A protein surface that mixes exposed hydrophobic side chains with charges of both signs poses an awkward chemical problem, because a partner has to shield the former from water without leaving the latter buried and unpaired. The site considered here, on a bacterial doubled CXXCH motif domain-containing protein, was of this kind. A 63-residue minibinder was varied against it, each candidate being made from, and compared with, the best design so far. All structures and effects on binding described here were predicted by computation, and none was measured experimentally.

The target sequence was: MSKLLIIFMLALTISAAPSPAQELEMMERVPTGLNPHDQIDDEGYILWNKCLICHPEVPSIKEAKSIADVKLRFEDDIKQGCFRCHPERMHPGGEWIGSTMFGKAGAPNHWIKPPEAIAKTIEKSLKAFDTIMPFEPKTGKIFCATCHNPHERGLLIGKAEKGADYEWRLRSGGGPICLYCHGK

The starting binder sequence was: MKIIRIKPDLEELLRRIRKLVKDEGYKITFVFEMNSFKTGKVDLILIGFRKKNGDNAVIEVSN

Co-folded model of the target and the binder:
């Protein structure tokens, strides 16, 4: 056999390998920008890989009893995890840190640990409405997930599920969330 | 679930994706980029993968 025939046959086998450009083209057909809060698919299966958007490790849903039992990204300042996707903005009814609804100099600071009298009102409200309000584990401070449920309905069964399908995912079941702290 | 954590390196990232997709039967289900609040630059990338049997995987790219 001539050397030209051998070289020709080798060139045919080498030319079959996919290129990096072909691999990138296949990847470009994958949807991006999926909602991180859609954690259960249309067939009811948990999308475990989405947990890692907010948690550095997948929490045990069976064994975790409170927010103190799970790790969150940015544990030194948990609100920064939310702010990466949700830029700070004015809240109707005031009063997250940096809200302009009541003016910057006089804006209520809700980025605090509730005072004891308010904590007692919260305890009464959570019992009356059979729900939860998690606080930052290390500081006891209010943060975004105290009022907003970031998990989809069906992920955390029981008291922790409230708010998952409500407007703005607020944990209140029939009253303004503000009253859980401020009373009737 | 399989979690692969790598530093930013395009060649290594493509190698890992190719191994999961071609050799292990995964499909990419999402690509999620997060920007640092303070710098505005991307500092975390998550690529989600799933097999037909429901197994999940993730590649996490961060400094």
């Amino acid at each position: 056999m001539s050397k030209l025939l051998i070289i020709f046959m080798l060139a045919l086998t080498i030319s079959a390998a996919p290129s990096p450009a072909q691999e990138l083209e296949m990847m470009e057909r994958v949807p991006t920008g999926l909602n991180p809060h859609d954690q259960i698919d249309d067939e009811g299966y948990i999308l475990w890989n989405k947990c890692l958007i907010c948690h550095p490790e997948v929490p045990s849903i069976k064994e975790a009893k409170s927010i103190a039992d799970v790790k969150l990204r940015f544990e030194d300042d948990i609100k920064q995890g939310c702010f990466r996707c949700h830029p700070e903005r004015m809240h109707p009814g005031g009063e997250w840190i940096g809200s302009t609804m009541f003016g910057k100099a006089g804006a209520p600071n809700h980025w605090i640990k509730p005072p004891e009298a308010i904590a007692k009102t919260i305890e009464k409200s959570l019992k009356a409405f059979d729900t939860i309000m998690p606080f930052e584990p290390k500081t006891g401070k209010i943060f975004c997930a105290t009022c907003h449920n970031p998990h989809e309905r069906g992920l955390l069964i029981g008291k922790a599920e409230k708010g998952a399908d409500y407007e703005w995912r607020l944990r209140s079941g029939g009253g303004p969330i503000c009253l859980y702290c401020h009373g009737k | 679930m399989k979690i692969i954590r790598i530093k930013p390196d395009l060649e290594e990232l493509l190698r890992r994706i190719r191994k999961l997709v071609k050799d292990e039967g995964y499909k990419i289900t999402f690509v999620f980029e997060m920007n640092s609040f303070k710098t505005g630059k991307v500092d975390l990338i998550l690529i989600g993968f799933r097999k037909k049997n429901g197994d999940n995987a993730v590649i996490e790219v961060s400094n």

The starting binder had four strands and a helix, and it met the target mainly through its strands. The first candidate carried T29S in the second strand, where Thr29 only grazed the target's Pro31 and Asn49. It ranked about level with the starting design, which was retained. The pose shifted, but serine made the same marginal contacts, suggesting that the threonine methyl group contributed little.

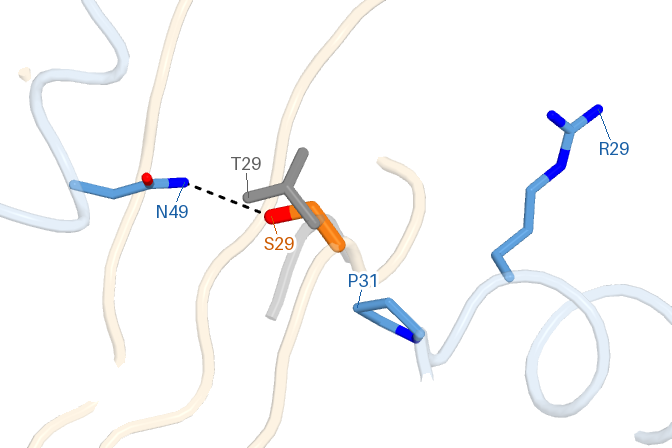
T29S near target Arg29, Pro31 and Asn49, with the old side chain in gray, the new one in orange and target residues in blue. These views use one predicted model apiece and draw its polar contacts as dashes; the text counts only contacts that most of the models share.

In the third strand, F49H replaced a phenylalanine whose backbone was hydrogen-bonded to the target's Asn49. The mutation was predicted to impair binding and was dropped. Histidine preserved the bond, so the contacts did not explain the loss; a more polar ring may have supported the binder's own fold less well.

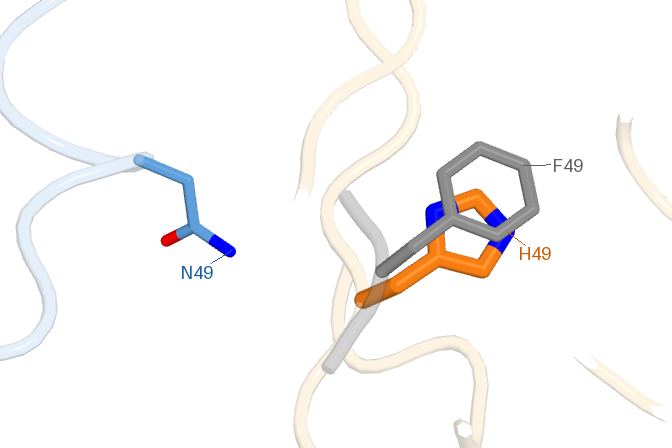
F49H beside the target's Asn49.

M1W+F49Q combined glutamine at that position with a change to the binder's terminal Met1, which lay against target Trp48, Asn49 and Leu52. This candidate ranked far lower and was discarded. It could not be placed on the target with confidence, so no new contacts could be described, and neither mutation could be blamed individually.

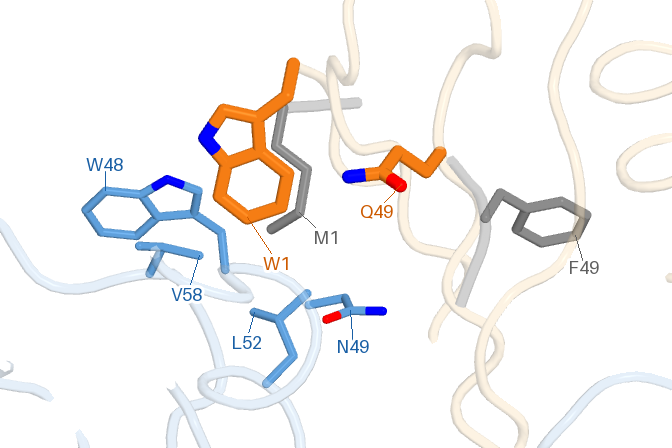
M1W+F49Q with target Trp48, Asn49, Leu52 and Val58.

F30L altered a second-strand phenylalanine that nestled among the target's Leu34, Asn49, Lys50 and Ile53. The modelled interaction became weaker, and Phe30 stayed in the binder. Leucine no longer reached target Leu34, and in the shifted pose binder Phe49 lost its hydrogen bond to target Asn49, as did binder Asn56 its bonds to the target backbone. New contacts by binder Met1, Thr29 and Leu46 did not compensate. The larger ring probably helped to hold the neighbouring strands in position.

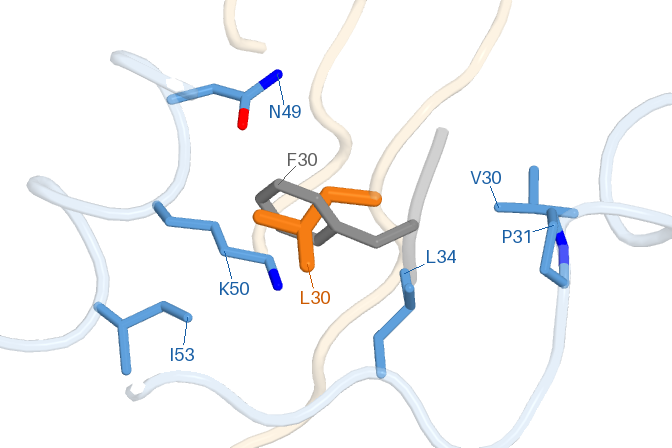
F30L among target Leu34, Asn49, Lys50 and Ile53.

With T29I, the threonine at the fringe of target Pro31 and Asn49 was replaced again. This mutation was predicted to improve binding, and the candidate became the best design so far. Isoleucine made only light contact with target Val30, Pro31, Leu47 and Asn49, but the pose adjusted. Binder Asn56 gained a hydrogen bond to the backbone of target Ile46 and gave up its bond to the Asn49 side chain, while the backbone of binder Ala57 now bonded to that same asparagine. Since serine had been neutral, added nonpolar bulk may have seated the sheet more favourably.

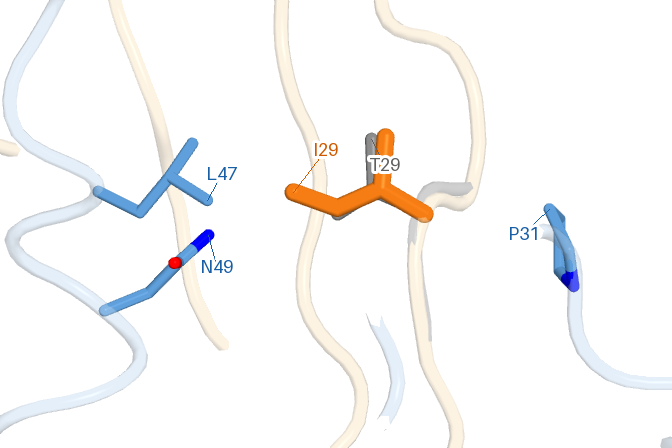
T29I near target Pro31, Leu47 and Asn49, with the previous binder superposed on the new pose.

On this Ile29 background, L14F+L46I changed the binder's helical Leu14, which had no persistent target contact, and its third-strand Leu46, which rested on target Leu52 and Ile53. The pair was expected to reduce affinity and was not kept. Phe14 found no steady partner, the new isoleucine reached only Ile53, and binder Asn56 lost its bond to target Ile46 and its packing against Trp48 as the pose moved. Branching closer to the backbone may have fitted this patch poorly, although the mutations were not tested separately.

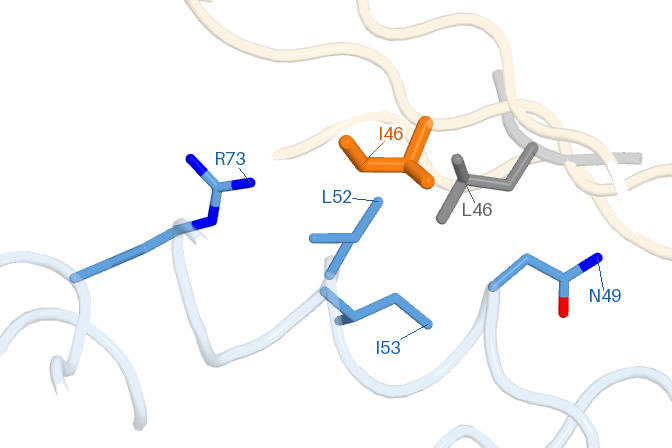
L46I with target Asn49, Leu52, Ile53 and Arg73.

L44D put a carboxylate in the third strand, where leucine had leaned against the target's Arg73. The candidate ranked lower, so leucine remained. Aspartate did form a salt bridge with Arg73, but the binder shifted, and target Arg84 lost its salt bridge to binder Asp43 and its hydrogen bond to the backbone of binder Asn35. The new ion pair apparently did not repay the interactions it displaced.

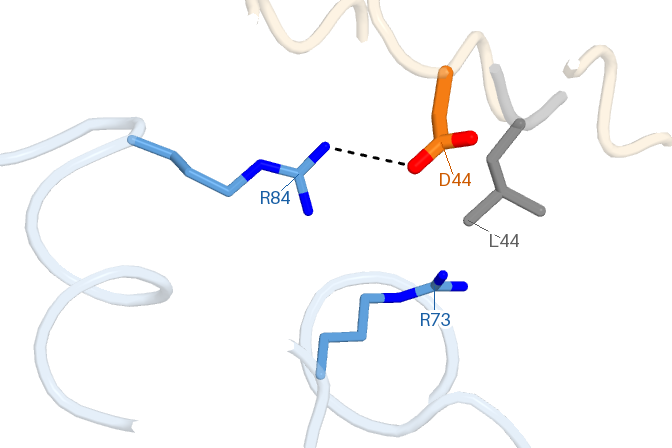
L44D with the target's Arg73 and Arg84.

F30N exchanged the binder's Phe30, then in contact with target Leu34, Asn49 and Lys50, for a small amide. Predicted binding was impaired, and the mutation was set aside. The new asparagine hydrogen-bonded to target Asn49 but did not reproduce the ring's packing. Despite some gains elsewhere, the altered pose drew binder Met1 off target Asn49 and Leu52 and brought binder Arg5 near the like-charged target Arg73. Together with F30L, this suggested a need for a large hydrophobic side chain here.

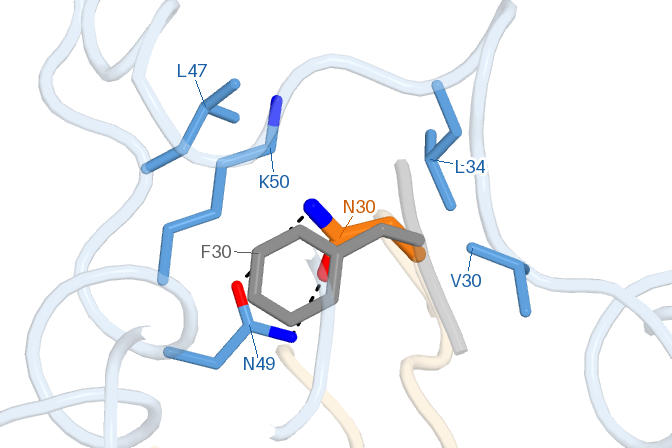
F30N among target Val30, Leu34, Leu47, Asn49 and Lys50.

N35Q lengthened a second-strand asparagine that bonded through its backbone to the target's Arg84. The modelled interaction was essentially unchanged, and so the best design so far stood. Glutamine kept the hydrogen bond despite a shift in pose, as was reasonable for a contact made by the main chain.

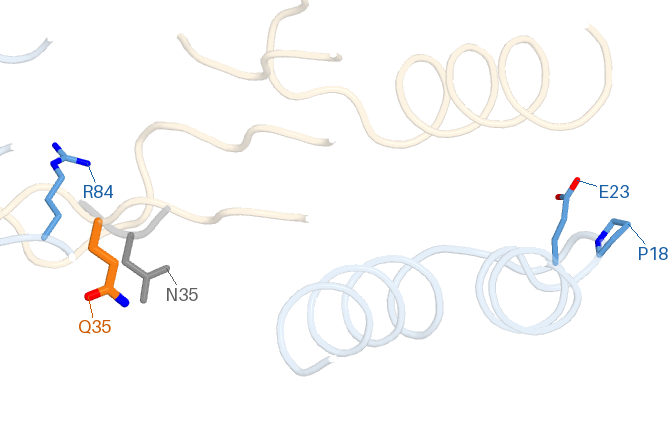
N35Q with target Pro18, Glu23 and Arg84.

N35E introduced a negative charge at the same position, next to target Arg84. It too ranked about the same and was not adopted. The pose shifted and the backbone bond persisted, but no salt bridge appeared. Proximity to an arginine was evidently not enough to make an acidic side chain useful.

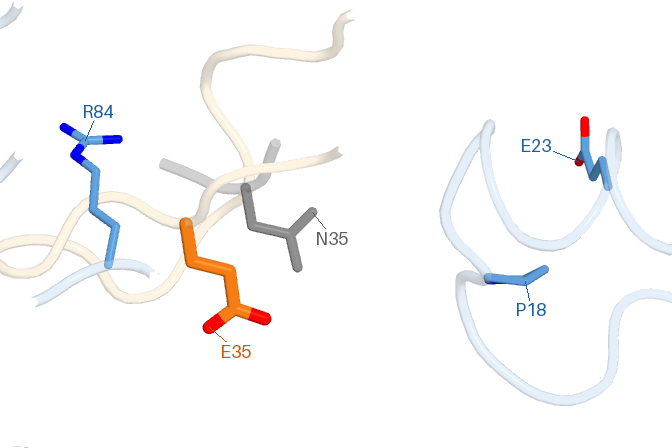
N35E with target Pro18, Glu23 and Arg84.

G54R+N56Q lay in the fourth strand. Binder Gly54 had only brushed target Tyr45, whereas binder Asn56 bonded to the backbone of target Ile46, Trp48 and Asn49 and packed against Trp48 and Asn49. The pair was expected to enhance affinity and was carried forward with T29I. In the adjusted pose, arginine formed salt bridges with target Asp41 and Glu43 and lay along Glu43 and Tyr45, while glutamine kept the backbone bonds and extended its packing to target Leu47. Either charge complementarity or the longer amide could have been responsible, and this candidate alone could not distinguish them.

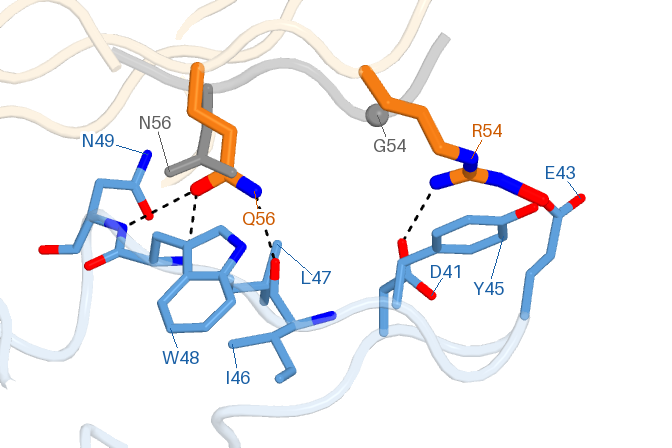
G54R+N56Q beside target Asp41, Glu43 and the stretch from Tyr45 to Asn49.

Further along that strand, E60R reversed the charge of a glutamate that formed a salt bridge with target Arg73. The modelled interaction became much weaker, and the candidate was rejected. The binder took up a different pose, with the new arginine scarcely touching the target segment from Phe83 to Pro87. Replacing an attraction to Arg73 with a repulsion probably made the original arrangement unfavourable.

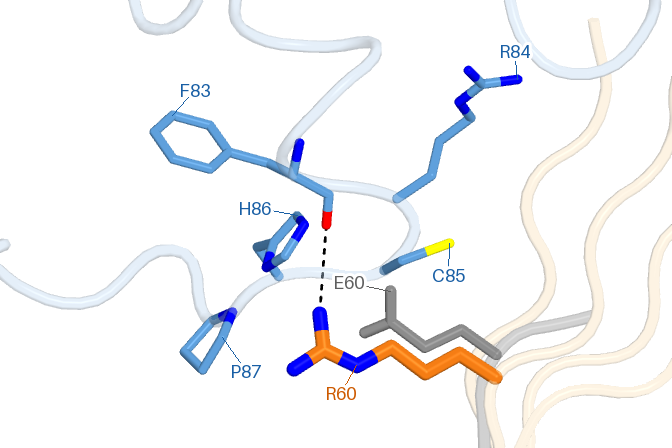
E60R near target Phe83 to Pro87, with the previous binder superposed on the new pose.

F37L changed a binder loop residue that sat against the target's helical Gln80 and Phe83. This candidate ranked higher and became the best design so far. Leucine retained those contacts and added target Arg84, while binder Leu10 came to rest on target Met9. A smaller, more flexible side chain may have fitted this helix surface better than a rigid ring.

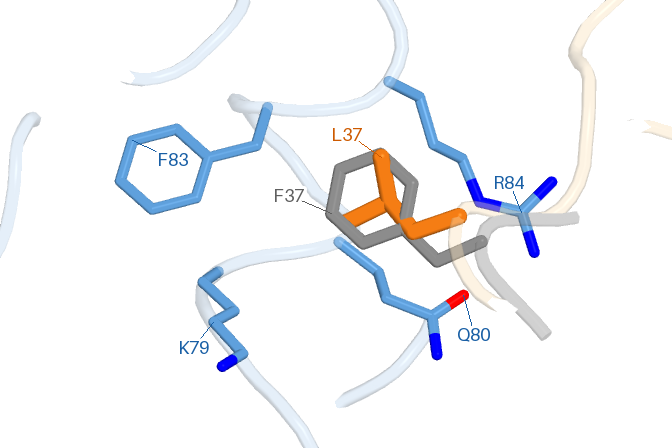
F37L near target Lys79, Gln80, Phe83 and Arg84, with the previous binder superposed on the new pose.

I4V shortened a first-strand isoleucine that had no lasting contact with the target. No appreciable effect on binding was predicted, and isoleucine was retained. Valine likewise stayed clear of the target, consistent with a conservative change outside the interface.

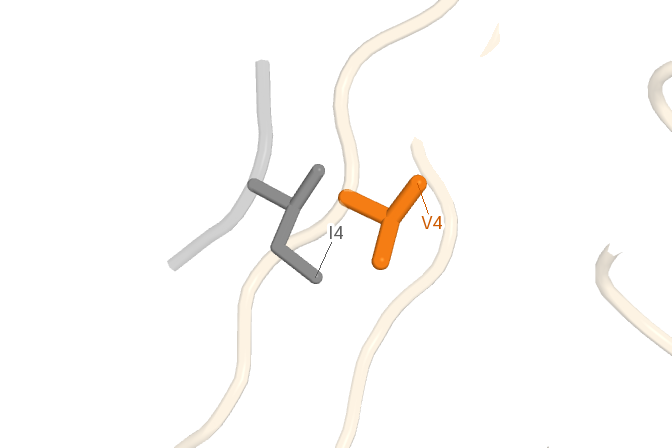
I4V, with no target residue near enough to be drawn.

In the binder's helix, L10F enlarged the leucine that touched target Met9. The ranking hardly moved, and the mutation was not taken up. Phenylalanine lay against target Pro20 instead, apparently trading one nonpolar contact for another of similar value.

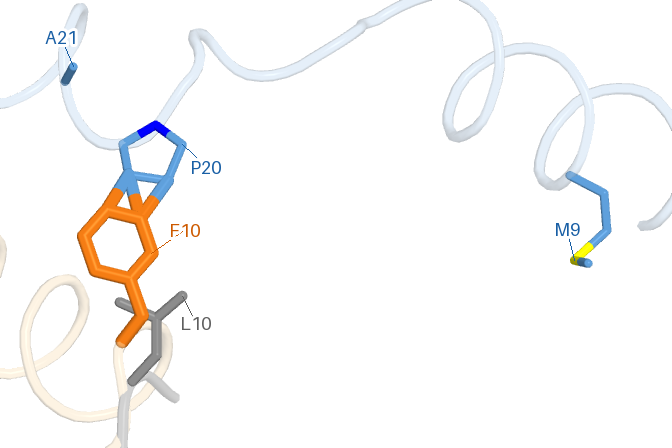
L10F with target Met9, Pro20 and Ala21.

L10Q replaced the same leucine beside target Met9 with a polar residue. Expected affinity remained about the same, and leucine again stayed. The pose shifted and glutamine had no steady partner, implying that the contact with Met9 had been dispensable.

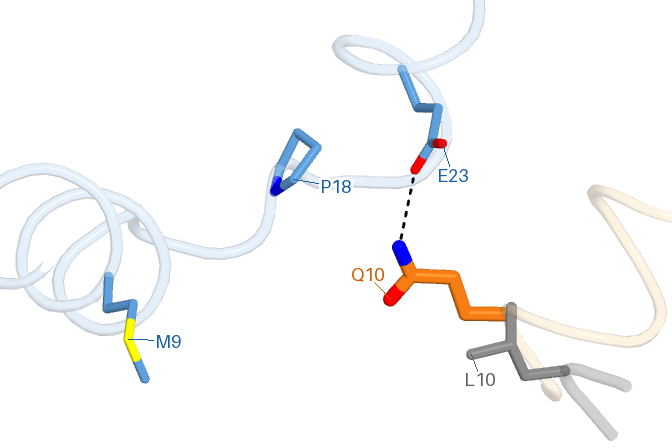
L10Q with target Met9, Pro18 and Glu23.

R54S removed the binder arginine that paired with target Asp41 and Glu43 and lay against Tyr45. The candidate ranked about level with the best design so far, which kept its arginine. Serine made no persistent target contact, so the salt bridges seemed to contribute little. By inference, the earlier gain from G54R+N56Q owed more to Gln56, although a benefit from simply replacing glycine could not be excluded.

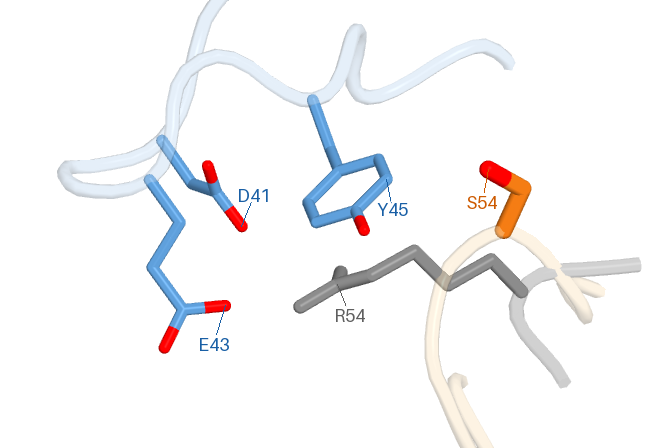
R54S with target Asp41, Glu43 and Tyr45.

The best design overall was T29I+F37L+G54R+N56Q. It ranked far higher than the starting binder, and its interface was predicted with confidence.

Its sequence was: MKIIRIKPDLEELLRRIRKLVKDEGYKIIFVFEMNSLKTGKVDLILIGFRKKNRDQAVIEVSN

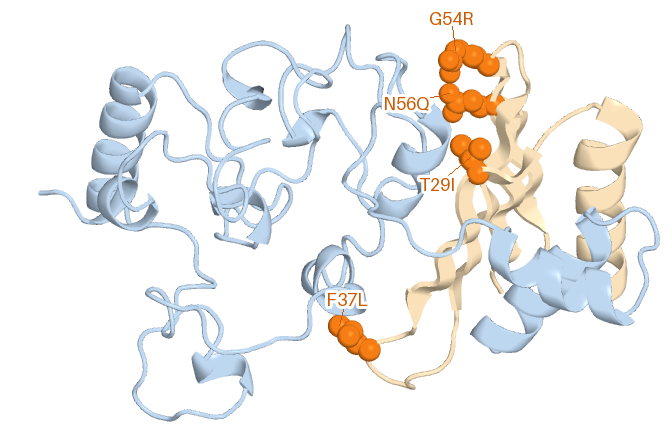
The final complex, with the target in pale blue, the binder in pale orange and the side chains that differ from the start as orange spheres.

Taken together, the predictions favoured a hydrophobic sheet face over the target's Leu34, Leu52 and Ile53. On the binder, this meant phenylalanine at position 30 and probably leucine at 46, supported by Phe32 and Met34, which were never varied. Isoleucine was preferred to small polar residues at 29, and leucine to phenylalanine at 37, against target Gln80, Phe83 and Arg84. Around this core, the favoured polar contacts were those of binder Gln56 with the backbone of target Ile46, Trp48 and Asn49, of binder Glu60 with target Arg73 and, on less direct evidence, of binder Asp43 with target Arg84. Binder positions 4, 10, 35 and 54 tolerated the substitutions tried.

The predictions argued against a positive charge at binder position 60, a smaller or polar residue at 30, aspartate at 44 and histidine at 49, as well as the combinations M1W+F49Q and L14F+L46I. An added salt bridge was no guarantee of better predicted binding at this site, where the higher-ranking designs refined the fit while preserving the central packing, the backbone hydrogen bonds and the existing charge pairs.